Designing a minibinder against a bacterial acyl-CoA thioesterase

This site on a bacterial acyl-CoA thioesterase poses two chemical problems at once. An exposed strand edge offers backbone groups that need hydrogen-bonding partners, while the helix beside it mixes tyrosines, aliphatic side chains and charges. A binder has to pair with the first and fit against the second. Every structure and outcome described here is computed, and none is measured.

The target sequence is: MEIRIYYEDTDCGGVVYYANYLKYFERARTHYLEDRGLSVAGLMAEGTVFVVVHAEANYRSPARYGETLMIETVISETTAASFTFAHVIKNAASGRVVVEGSARLAATDGNGKVKRLDRDLVAALRSAAHP

The starting design, a 90-residue minibinder, is: GKKERYIELDAIFFGNLFDKRLSQGEGIKLSLSRKLDDNSKDIDVTIRDSNGEILLKSKLPFDEKNFDSDKVIEKLHELLKEFDEKVEKN

Computed backbone of the complex, before any changes:
């Protein structure tokens, strides 16, 4: 997934504000689901609510106005009740690593109780992206 | 104008810890954690340098069942603004 950096993404020095990377990660996770025929709304309608229980961002280098960034997203771990996204944000032209991130999401029943991941859901999360 | 500079200074204060560490070639790591079976709605916040040393450890009150990155970011900004104001003494 590609992100063009505009001034609205940066502080007064033209550096991407650190918190915006968390938004970029969330967009990347949404795209990951959609590319596999899934959606947060659809999963909620089927009785599964995902809650982020752990998130990390390792800030390696700044990005500035005018850069184009590339986000790479994979599932790095799956348990009986959770899965973890891993993200890498790079400058698209140079490959310079900007931020590394991860988010662990637990499946719940909408009342905050942890529930088991559906086997069909796990298979969908591991599938290749749809064109 | 001066009012425009004032708004930009607030954004600079939010970024000073991160920008200073990154410009010196030092990485910084932000970690957010929440326990699902805890009646406490707090998010544990830890910021570490590249050596794993803790630069900030705190709790964010967060009484919402679903994490929304915008809402988490908003509360994180409030925490980091208070922290930067206390640390920025030079």
């Amino acid at each position: 997934m590609e992100i063009r950096i505009y001034y609205e993404d940066t502080d007064c020095g033209g550096v991407v504000y650190y918190a915006n990377y968390l938004k970029y990660f969330e967009r990347a996770r949404t795209h990951y689901l959609e590319d596999r025929g899934l959606s947060v709304a659809g999963l909620m309608a089927e009785g599964t609510v995902f809650v982020v229980v752990h998130a990390e961002a390792n800030y390696r280098s700044p990005a500035r106005y005018g850069e184009t960034l590339m986000i790479e997203t994979v599932i790095s771990e799956t348990t009986a009740a959770s899965f973890t996204f891993a993200h890498v944000i790079k400058n698209a032209a140079s490959g310079r690593v900007v931020v590394e991130g991860s988010a662990r999401l637990a499946a719940t029943d909408g009342n905050g109780k942890v529930k088991r991941l559906d086997r069909d859901l796990v298979a969908a999360l591991r599938s290749a992206a749809h064109p | 104008g001066k009012k425009e500079r004032y708004i930009e200074l607030d954004a600079i204060f939010f970024g000073n810890l991160f920008d200073k560490r990154l410009s010196q070639g030092e990485g910084i790591k932000l970690s957010l954690s929440r326990k699902l079976d805890d009646n406490s709605k707090d998010i544990d916040v830890t910021i570490r340098d590249s050596n794993g040393e803790i630069l900030l450890k705190s709790k964010l009150p967060f009484d919402e069942k679903n994490f929304d990155s915008d809402k988490v970011i908003e509360k994180l900004h409030e925490l980091l603004k208070e922290f930067d104001e206390k640390v920025e003494k030079n």

The binder's first strand pairs with the target strand from V53 to Y59, and its K29 forms a salt bridge with target E56. Binder F18, in the second helix, rests against target Y18 and Y59, and the third helix lies along the target from Y17 to E26. Each variant edits the template, meaning the best design so far, and is compared with it.

The first variant makes two edits, K to L at position 65 and H to R at position 77, and the modelled interaction gets stronger. Loop residue K65 only grazes the target, whereas L65 makes a backbone hydrogen bond with target V52. In the third helix, R77 keeps the histidine's contact with target Y17 but loses A19. The new backbone bond may help, though the edits cannot be separated. Both enter the template.

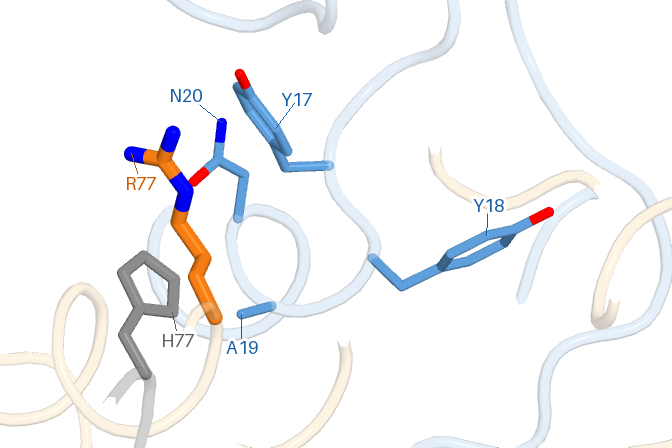
H to R at binder position 77, with the old side chain in gray, the new one in orange, and target Y17, Y18, A19 and N20 in blue. Dashes in these pictures mark polar contacts in a single prediction; a bond that most other predictions lack is treated as absent in the text.

Changing K to Y at position 29 and N to R at position 66 is predicted to weaken binding. The tyrosine touches target N58 but cannot replace the lysine's salt bridge with E56, a plausible cost. Loop position 66 goes from marginal contact to none that persists. The template stands.

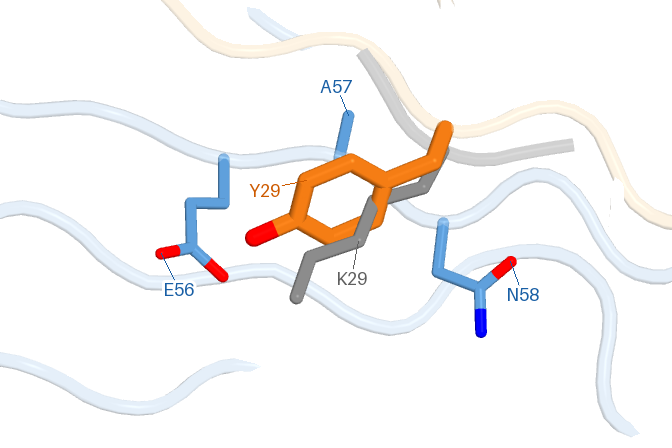
K to Y at binder position 29, beside target E56, A57 and N58.

With F to L at position 67 and L to K at position 76, the modelled interaction gets weaker, and neither edit is kept. The loop phenylalanine covers target V52 through A55, while the smaller leucine finds no lasting contact. K76, in the third helix, loses a faint touch on target A19 and L22. The binder shifts, and its L65 backbone bond disappears, perhaps because the ring helps seat that loop.

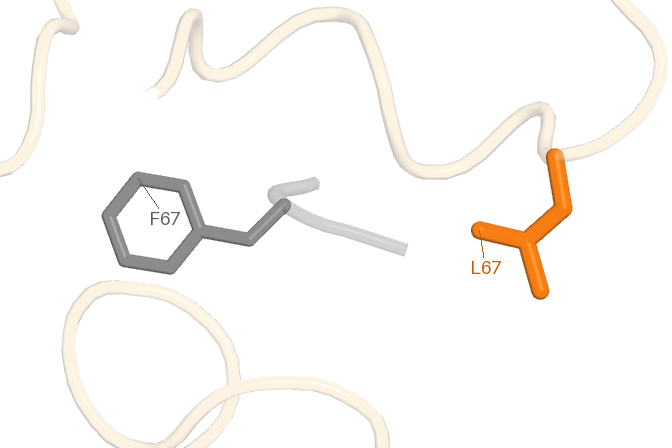
F to L at binder position 67, with the old binder laid onto the new pose and no target residue near enough to draw.

G to I at position 15 together with L to R at position 30 is predicted to impair binding severely, and both are dropped. G15, in the second helix, lies just within reach of target D11 and Y18. Strand residue L30 bonds to the backbone of target A57 and leans on Y59. The variant has no reliable modelled placement, so crowding at 15 and a charge in a hydrophobic spot at 30 are only possible explanations.

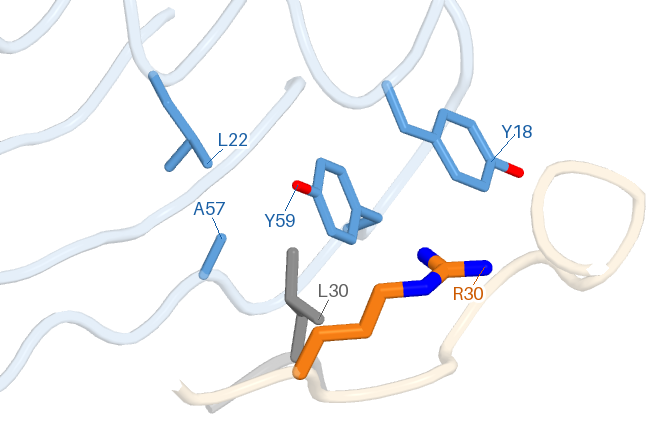
L to R at binder position 30, among target Y18, L22, A57 and Y59.

Two edits in the third helix, I to V at position 73 and L to D at position 80, are predicted to strengthen binding. The valine keeps target A19 and exchanges L22 for Y17 and K23. L80 has no stable contact in the template, but D80 hydrogen-bonds to both target Y17 and Y18, suggesting that a carboxylate suits this spot. Binder S69 also gains hydrogen bonds to target E26, while the L65 backbone bond is lost. The pair is carried forward.

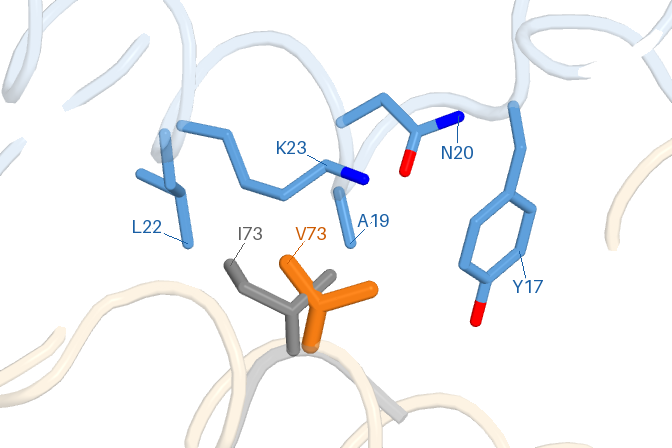
I to V at binder position 73, facing target Y17, A19, N20, L22 and K23.

S to A at position 58 and V to L at position 87 leave predicted binding about the same. These residues, in the third strand and third helix, make no sustained target contact before or after, which fits the result. The template is unchanged.

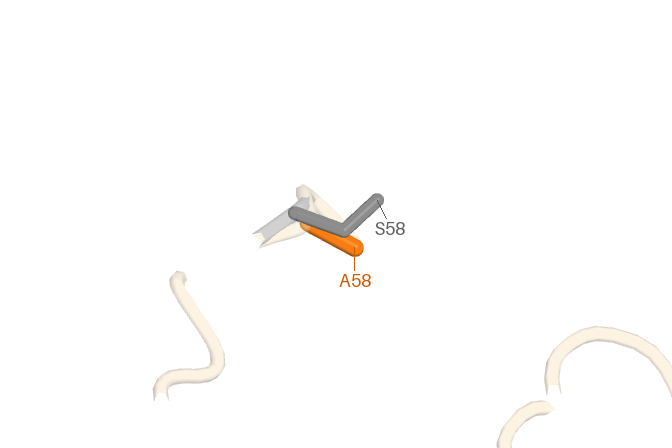
S to A at binder position 58, with no target residue near enough to draw.

The modelled interaction weakens with S to Y at position 69 and D to W at position 70, so the template stays. Both sit in the third helix. The tyrosine reaches target L22, V52 and A55, and the tryptophan lies against K23, which the aspartate only brushes. However, the serine's hydrogen bonds to target E26 are gone, and the added bulk apparently does not make up for them.

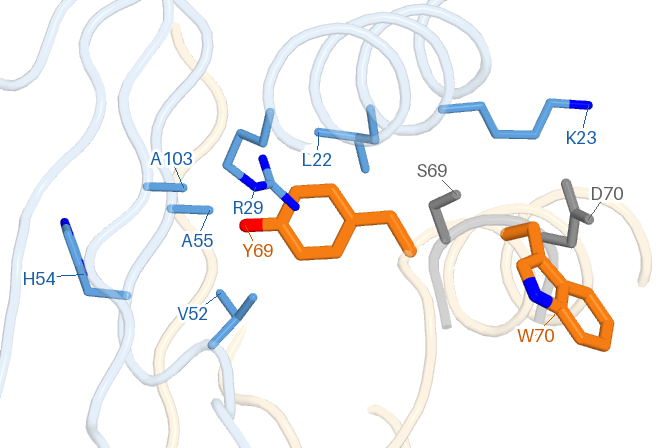
S to Y at binder position 69 and D to W at position 70, near target L22, K23, V52 and A55.

A variant with F to Y at position 18 and I to L at position 47 shows no clear change in predicted binding and is not adopted. The new tyrosine meets target Y18 and Y59 just as the phenylalanine does, so either ring seems to serve. Position 47, in the second strand, loses only a glancing contact with target Y18.

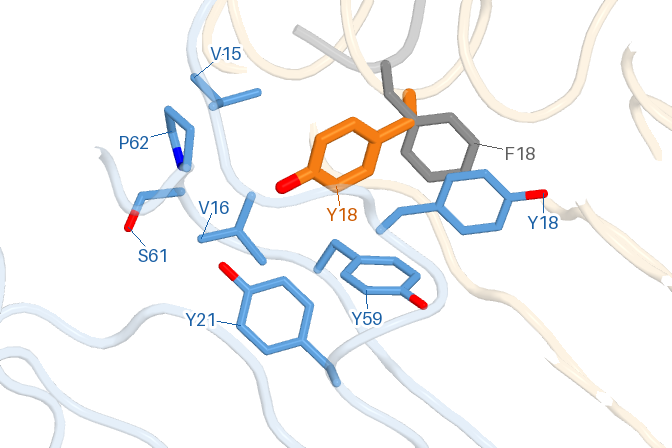
F to Y at binder position 18, with target V15, Y18, Y59 and P62 among its neighbors.

E to L at position 8 with L to F at position 32 makes the modelled interaction much weaker, and both are discarded. Position 8, in the first helix, stays away from the target. On the pairing strand, F32 retains the leucine's hydrogen bonds to target H54 and A55 and its contact with L22, adding contact with A55. Binder R77 loses a hydrogen bond to target Y17, but the contacts do not explain so large a drop.

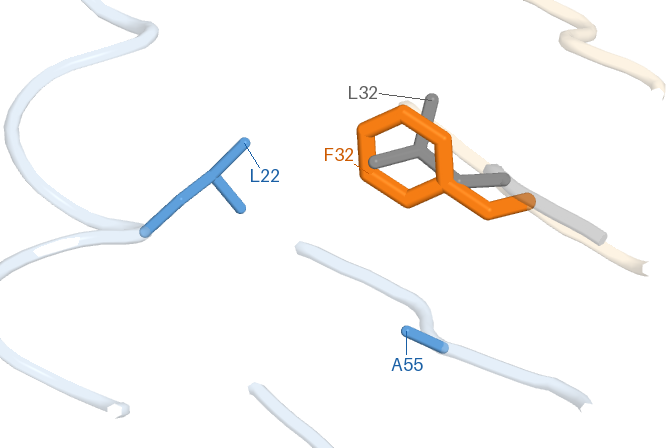
L to F at binder position 32, next to target L22 and A55.

Combining L to R at position 30 with D to A at position 80 is predicted to weaken binding sharply, and the template holds. In the template, L30 sits against target Y18 and Y59, and D80 hydrogen-bonds to Y17 and Y18. Again no dependable pose emerges. Arginine at 30 is common to both such variants, which casts suspicion on it, although alanine also removes the carboxylate.

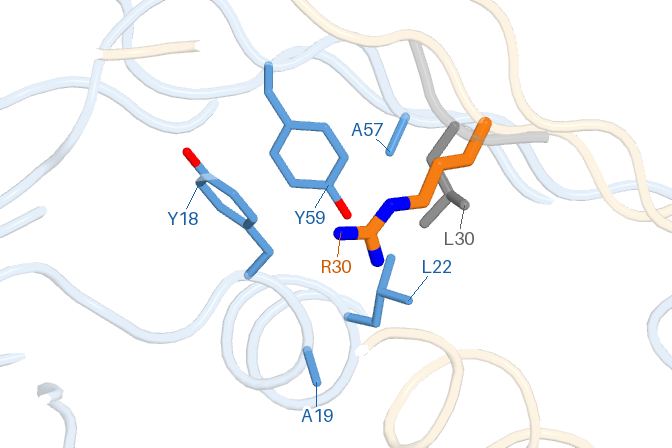
L to R at binder position 30, surrounded by target Y18, A19, L22, A57 and Y59.

F to A at position 18 and D to V at position 80 bring a large predicted loss of binding and are left behind. Alanine no longer reaches target Y18 or Y59. Valine still touches target Y18, but the hydrogen bonds to it and Y17 vanish. Either loss around these tyrosines could be responsible.

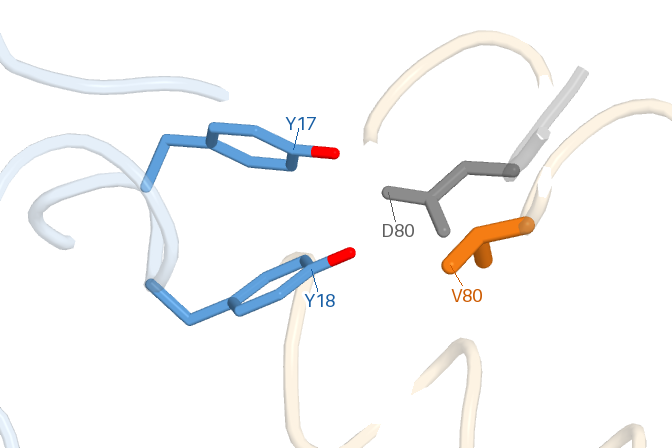
D to V at binder position 80, beside target Y17 and Y18.

Editing I to R at position 12 and L to V at position 65 is predicted to impair binding, so neither is retained. Loop position 12 has no regular contact in either form. In this template L65 rests on target N111 and G112, a contact the shorter valine loses, which may account for the decline.

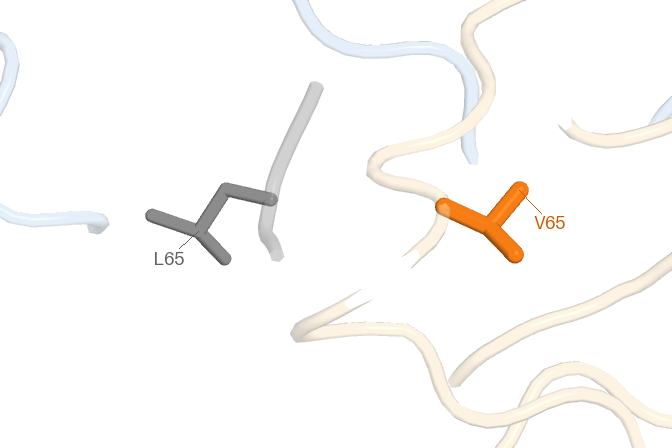
L to V at binder position 65, with the old binder laid onto the new pose and no target residue near enough to draw.

With F to Y at position 14 and F to H at position 67, the modelled interaction gets far weaker, and the template remains. In the second helix, Y14 contacts target D11 and Y17, where the phenylalanine only skims Y18. The more polar H67 loses target V52. Both replacements of F67 thus give up its contact, though neither is tested alone.

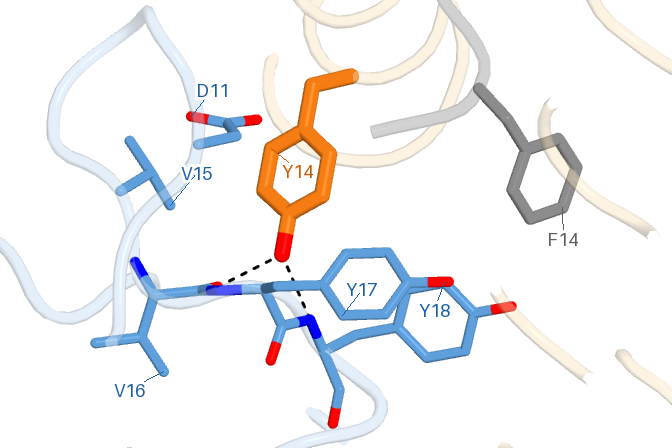
F to Y at binder position 14, with the old binder laid onto the new pose, near target D11, Y17 and Y18.

K to G at position 29 plus L to E at position 36 is predicted to weaken binding and is set aside. Glycine forfeits the salt bridge to target E56. Loop residue L36 lies on target V51 and V53, whereas the glutamate leaves them and only just reaches R104. A charge probably suits that hydrophobic patch poorly.

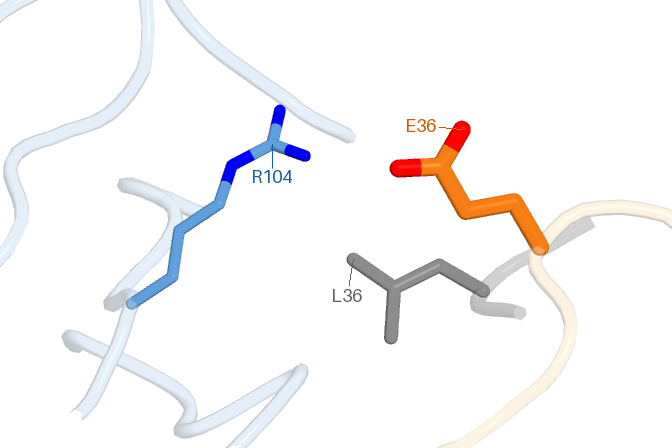
L to E at binder position 36, with the old binder laid onto the new pose, near target R104.

R to A at position 77 and D to E at position 80 are predicted to improve binding. Alanine gives up the arginine's salt bridge with target D11 and its hydrogen bond to Y17. The glutamate keeps the hydrogen bonds to target Y17 and Y18 and now lies against both residues, where aspartate lies against Y18 alone. Its extra methylene may provide a better reach. Both edits join the template.

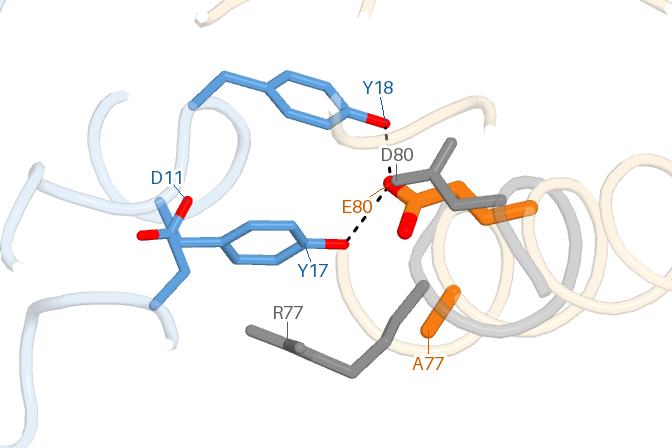
D to E at binder position 80 and R to A at position 77, with target D11, Y17 and Y18.

The modelled interaction gets weaker with E to A at position 26 and E to D at position 80, and neither is taken up. Binder position 26, in a loop, has no persistent target contact either way. Aspartate preserves the hydrogen bonds but loses the close fit against target Y17 and Y18, supporting the inference that length matters at 80.

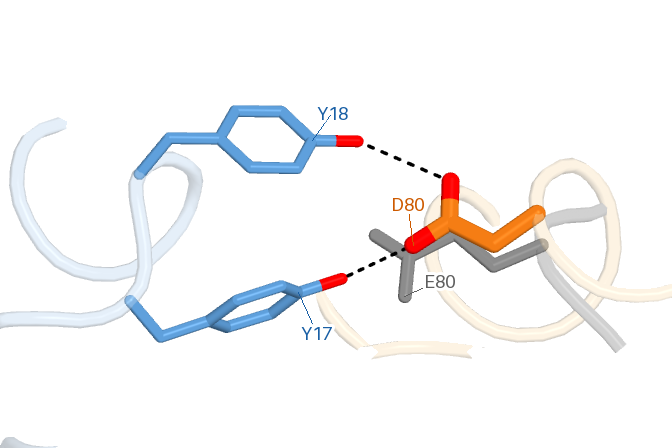
E to D at binder position 80, beside target Y17 and Y18.

On the pairing strand, K to S at position 29 and L to F at position 30 are predicted to impair binding, leaving the template in place. F30 keeps the backbone bond to target A57 and the contact with Y18, and adds L22. Serine touches target N58 but loses E56. Every variant lacking that salt bridge through an edit at 29 fares worse, although each carries a second edit.

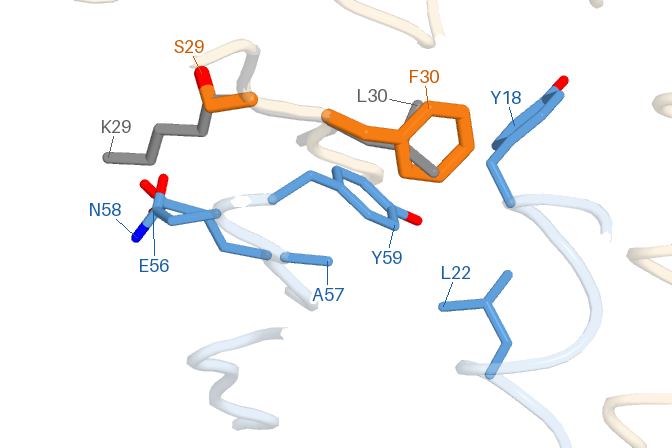
L to F at binder position 30 and K to S at position 29, with target Y18, L22, E56 and N58.

S to T at position 33 and A to R at position 77 leave the modelled interaction essentially unchanged and are not kept. On the pairing strand, threonine hydrogen-bonds to target H54, which serine scarcely meets. Arginine restores the salt bridge with target D11 and fuller contact with Y17. These additions bring no evident benefit, suggesting that position 77 is tolerant.

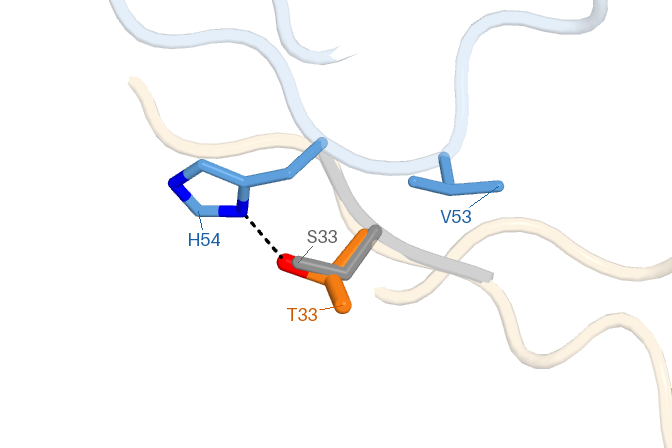
S to T at binder position 33, next to target V53 and H54.

The best design overall is the template carrying L65, V73, A77 and E80. Its interface is modelled with confidence, and it is predicted to bind far more strongly than the starting design.

Its sequence is: GKKERYIELDAIFFGNLFDKRLSQGEGIKLSLSRKLDDNSKDIDVTIRDSNGEILLKSKLPFDELNFDSDKVVEKLAELEKEFDEKVEKN

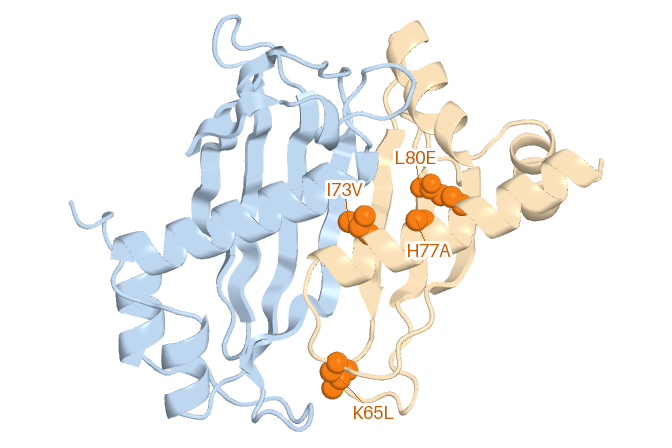
The final complex, with the target in pale blue, the binder in pale orange and side chains that differ from the start as orange spheres.

The predictions favor a binder strand whose positions 28, 30, 32 and 34 pair with the backbone of target Y59, A57, A55 and V53. Along it, they favor lysine at 29 opposite target E56, leucine at 30 and 32, and leucine at 36 over target V51 and V53. The target's tyrosines appear to want an aromatic ring at binder position 18, against Y18 and Y59, and a carboxylate at 80, preferably glutamate, bonding to Y17 and Y18. Binder L22 adds cover over target Y59 through P62, a small polar residue at 69 suits target E26, and valine at 73 fits against target A19 and K23.

Because edits come in pairs, these preferences remain inferences. The models argue for retaining binder L65 and F67, and against charge at 30 or 36, large rings at 69 and 70, and stripping the side chains at 18, 29 or 80.